# Mutations in a minibinder directed at a phage capsid protein

A tryptophan on an exposed β-strand marks the site, with a second tryptophan two positions along and charged residues nearby. The target is a phage capsid protein from Alphaproteobacteria, possibly a single domain of it, and the binder is a 77-residue miniprotein. All structures and binding outcomes described here are computed, and none has been measured.

Target sequence: MSRTDYQTAVDQIGILEALAAYDPHIAGTPPLGVDTLTSDIDILCCAPDAEAFVADVQRFYGAMSGFRIWQWVSKDRPVIATFRACGWDFEIFASPLPVAEQFGWRHFEMERRLLGLGGDGFKRAILALRRQGLKTEPAFWSALGQEGDAYLGLLTLEQASDTELRAMLEAAGFGAS

Starting binder: MEKQKLTEDDLDSIEIALEKAAERPEFRNPDDEIELYQIDPETGKIKFYVKFNIKTGIVRVYSGKTGEFLAKYKLER

In the starting model, binder E35, Y37 and I39 pair through backbone hydrogen bonds with target V73, Q71 and I69. The binder's first helix lies across target R68, W70 and W72, and the following loop reaches target F93, F103 and Y151. Each variant is compared with the template, the best design up to that point.

(1) D12→E, in the binder's first helix, is predicted to strengthen binding. The aspartate has no persistent target contact, whereas the glutamate forms a salt bridge with target R68, probably because the extra methylene brings the carboxylate within reach. Binder R24 also gains a salt bridge with target E91. This variant becomes the template.

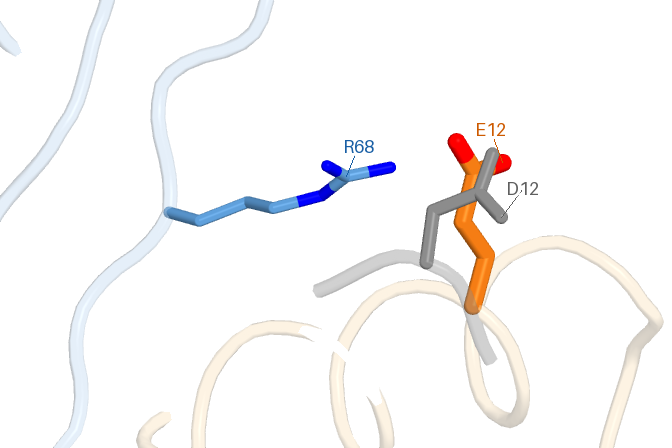
D12→E beside target R68, with the old side chain in gray, the new one in orange and the target in blue. The close-ups each come from a single predicted structure, whose polar contacts are dashed; some don't hold up in repeat predictions, and the text doesn't count them.

(2) P41→W, in the loop after the first strand, is computed to be strongly unfavorable. Tryptophan keeps the backbone hydrogen bond to target Q58 and the contact with F67, and adds packing against Q58 and G62. However, binder D9 and E12 lose their salt bridges with target R68, and binder E42 loses its backbone hydrogen bond to target Q58. The bulky ring may shift the whole binder, at a cost that new contacts from binder F27 and D32 to target K75 do not repay. Proline stays.

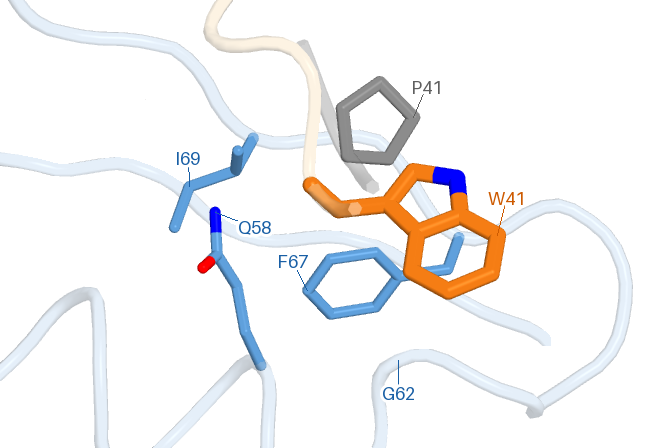
P41→W with target Q58, G62, F67 and I69.

(3) E35→K, in the first strand, is predicted to weaken binding. Both residues pair with the backbone of target V73 and rest against it, so the local contacts do not explain the result. Farther away, binder I14 and L36 gain contact with target W70, but the D9 and E12 bridges to target R68 and the E42 bond to target Q58 disappear. The charge reversal may act indirectly, and it is not retained.

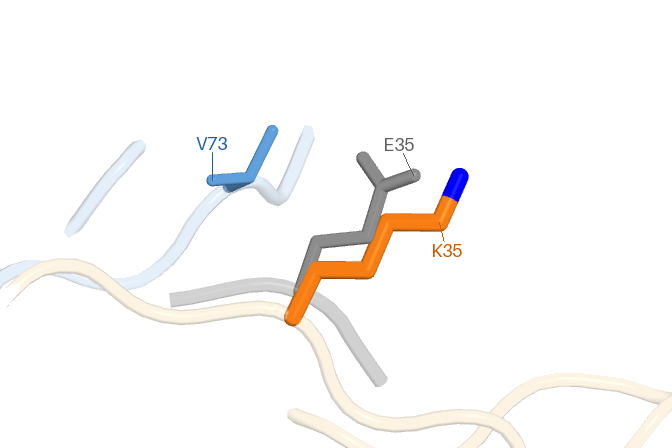
E35→K next to target V73.

(4) L6→V, in the loop before the first helix, is computed to be favorable. Neither side chain holds a lasting contact with the target, and the interface offers no explanation. An effect on the binder's own conformation is possible. V6 joins E12 in the template.

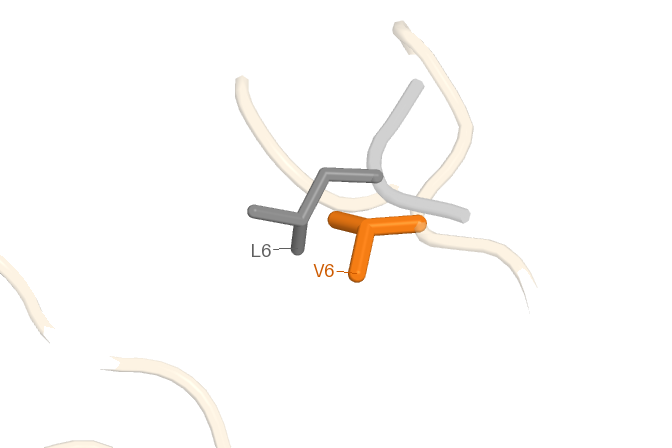
L6→V, with no target residue near enough to show.

(5) With I34→V, in the first strand, predicted binding is essentially unchanged. Both residues only graze target W72, so the deleted methyl group seems to contribute little. The template keeps isoleucine.

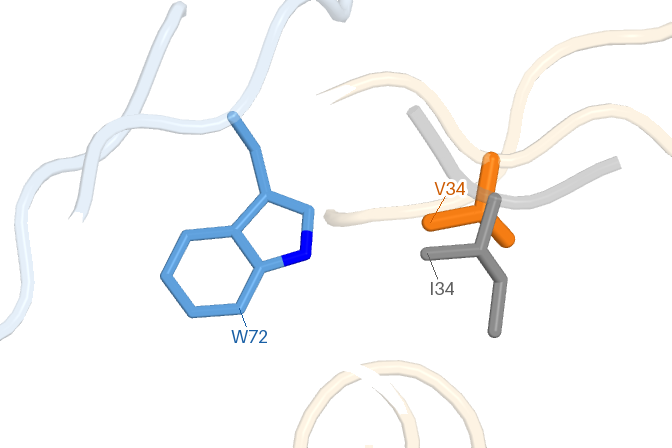
I34→V near target W72.

(6) D40→K, in the binder loop after the first strand, is computed to be neutral. The hydrogen bond to target Q58 involves the backbone and survives, which may be why either charge is tolerated. Binder P25 gains contact with target Y151 without evident benefit, and the mutation is set aside.

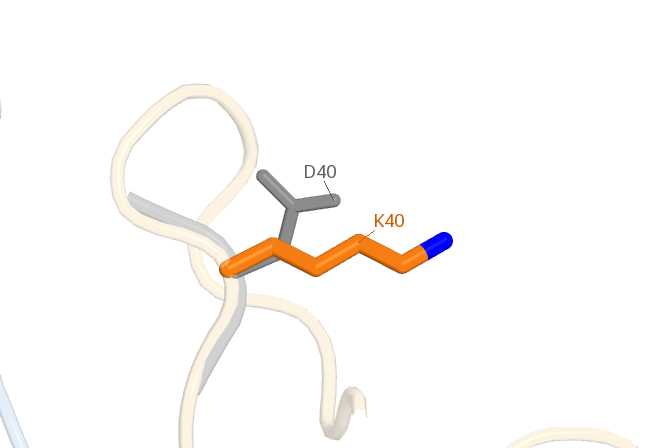
Binder D40→K, with no target residue close enough to draw.

(7) A21→L, in the first helix, is predicted to weaken binding. Leucine lies against target W72 as alanine does, and binder Y37 gains contact with target Q71. These contacts do not account for the loss, although the branched side chain may fit awkwardly beside the indole. Alanine remains.

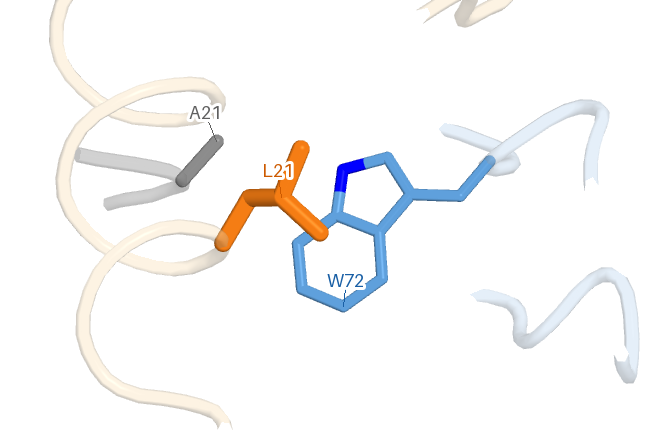
A21→L against target W72.

(8) The neighboring mutation K20→H is computed to be unfavorable. Lysine lies along target W70 and I80 and ends in a salt bridge with E91. Histidine extends the packing to target W72 and E91 but offers the carboxylate only a hydrogen bond. A mostly uncharged ring appears to be a poor substitute for a flexible cation here, and K20 is kept.

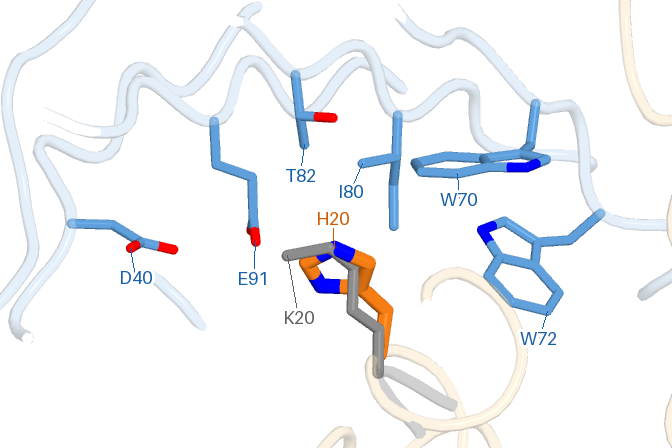
K20→H among target D40, W70, W72, I80, T82 and E91.

(9) R24→L, in the loop after the first helix, is predicted to weaken binding greatly. The salt bridge with target E91 gives way to nonpolar contact with W72 and F93. Binder I16 and I39 also lose contact with target W70, and binder E26 with target F103. Hydrophobic packing apparently cannot replace arginine's charge and reach, so the template stands.

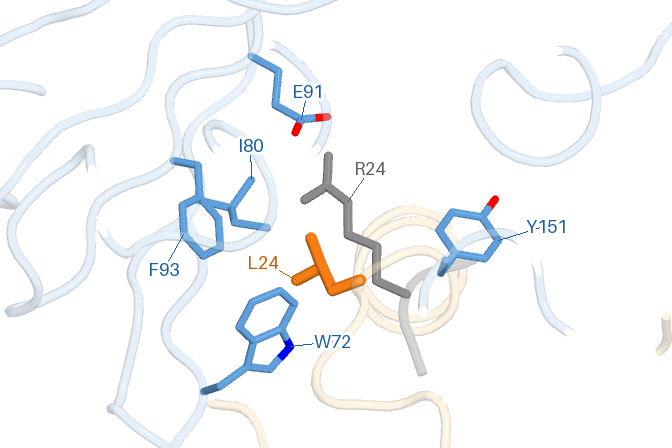
R24→L with target W72, I80, E91, F93 and Y151.

(10) P41→N makes no appreciable difference to computed binding. Asparagine preserves both the backbone hydrogen bond to target Q58 and the contact with F67. This suggests that the penalty for tryptophan comes from its bulk more than from the removal of proline. P41 is retained.

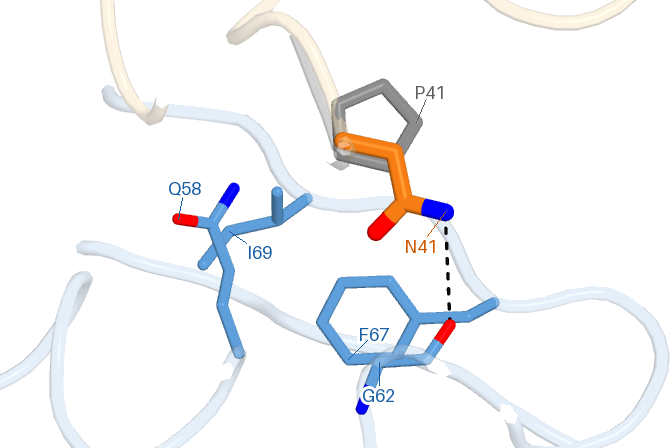
P41→N with target Q58, G62, F67 and I69.

(11) For A21→Y, predicted binding is about level with the template. Tyrosine still touches target W72, reaches I80 and E91, and hydrogen-bonds to E91. Binder E19 and K20 gain backbone hydrogen bonds to target K135, and binder R24 meets target Y151, while binder S13 loses its packing against target R68 and its backbone bond to W70. Gains and losses plausibly cancel, and size alone cannot explain the result with leucine. Alanine stays.

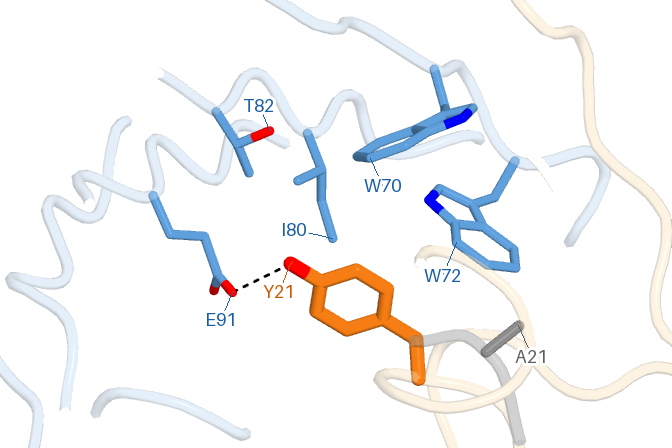
A21→Y among target W70, W72, I80, T82 and E91.

(12) R24→I is computed to be highly unfavorable. Isoleucine settles against target W72, F93 and F103, and binder P25 gains contact with target Y151, but the salt bridge from position 24 to target E91 is gone. As with leucine, the likely lesson is that this aromatic patch, with its adjoining carboxylate, prefers a long cation to a compact hydrophobe. Arginine is kept.

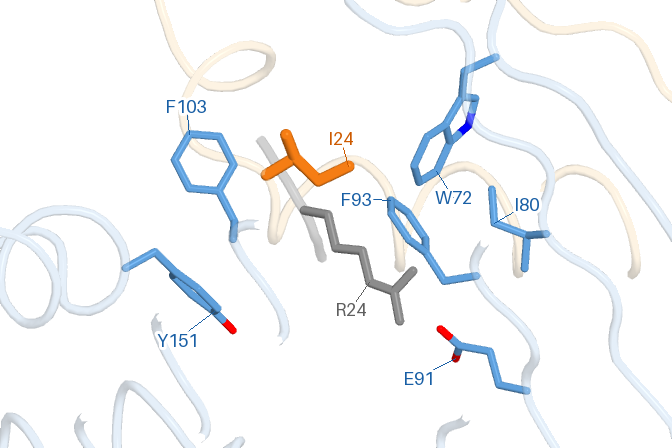
R24→I with target W72, I80, E91, F93, F103 and Y151.

(13) E12→F is predicted to weaken binding. The phenyl ring rests against target R68 but cannot form glutamate's salt bridge. Binder S13 trades its hydrogen bonding with target W70 for bonding with R68, and binder I16 loses contact with W70. Together with the aspartate result, this suggests that position 12 benefits from both negative charge and sufficient length. E12 remains.

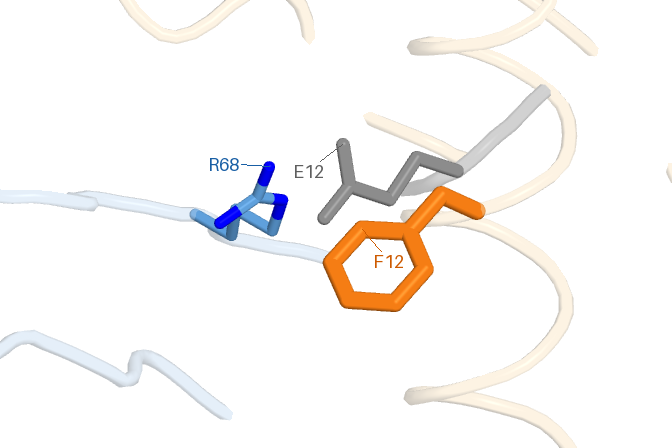
E12→F beside target R68.

(14) Q38→M, in the first strand, is computed to be favorable. Both side chains lie against target W70, but the nonpolar thioether probably suits the indole better than an amide does. Binder K20 gains contact with target T82, and binder R24 with target W72. Binder S13 and I16 change contacts just as in variant 13, so that rearrangement alone is unlikely to decide either outcome. M38 enters the template.

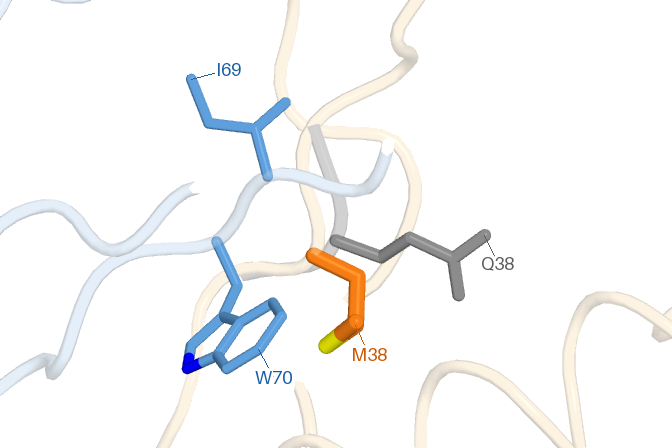
Q38→M with target I69 and W70.

(15) K45→E, in the loop after the first strand, leaves predicted binding much as it is. Neither residue engages the target steadily, consistent with a position where charge matters little. Lysine stays.

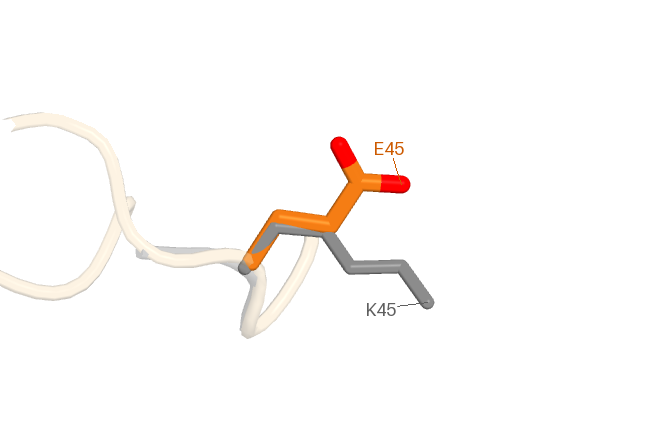
K45→E, with no target residue in drawing range.

(16) G44→L, in the same loop, is computed to be neither favorable nor unfavorable. Glycine only brushes target V54 and Q58, whereas leucine packs against both and against A55. Binder I39 meanwhile loses contact with target V54, and binder K20 shifts its packing from target T82 to E91. The new packing may simply displace existing packing, and the mutation is not carried forward.

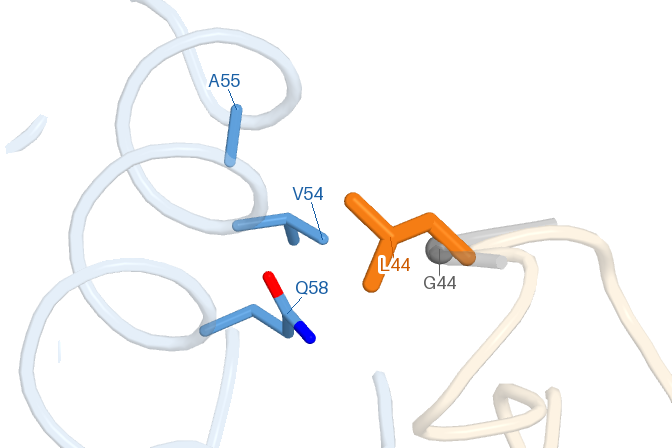
G44→L with target V54, A55 and Q58.

The best design is variant 14, L6→V/D12→E/Q38→M. Together these mutations are predicted to strengthen binding greatly over the starting design, and the interface is modeled with confidence.

Final binder: MEKQKVTEDDLESIEIALEKAAERPEFRNPDDEIELYMIDPETGKIKFYVKFNIKTGIVRVYSGKTGEFLAKYKLER

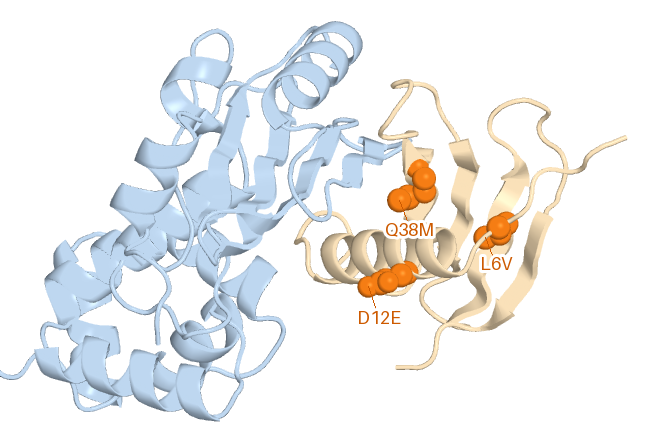
The final complex, with the target in pale blue, the binder in pale orange and the side chains of L6→V/D12→E/Q38→M as orange spheres.

Against this target, the predictions favor a binder strand that pairs with target I69, Q71 and V73 through positions 39, 37 and 35. They also favor nonpolar cover for the target tryptophans, supplied by binder A17, L36, M38 and I39 on W70 and by F27 and L36 on W72. Complementary charges surround this core. Binder D9 and a glutamate at 12 meet target R68, and a lysine at 20 meets target D40 and E91. Arginine is preferred at binder position 24, although the final model shows it against target W72 and F93 without the E91 bridge, so its value may not rest on that pairing alone.

The predictions disfavor trading the charges at binder positions 12, 20 and 24 for extra packing, as well as leucine at 21, lysine at 35 and tryptophan at 41. Additional contact, as with tyrosine at 21 or leucine at 44, does not by itself strengthen predicted binding.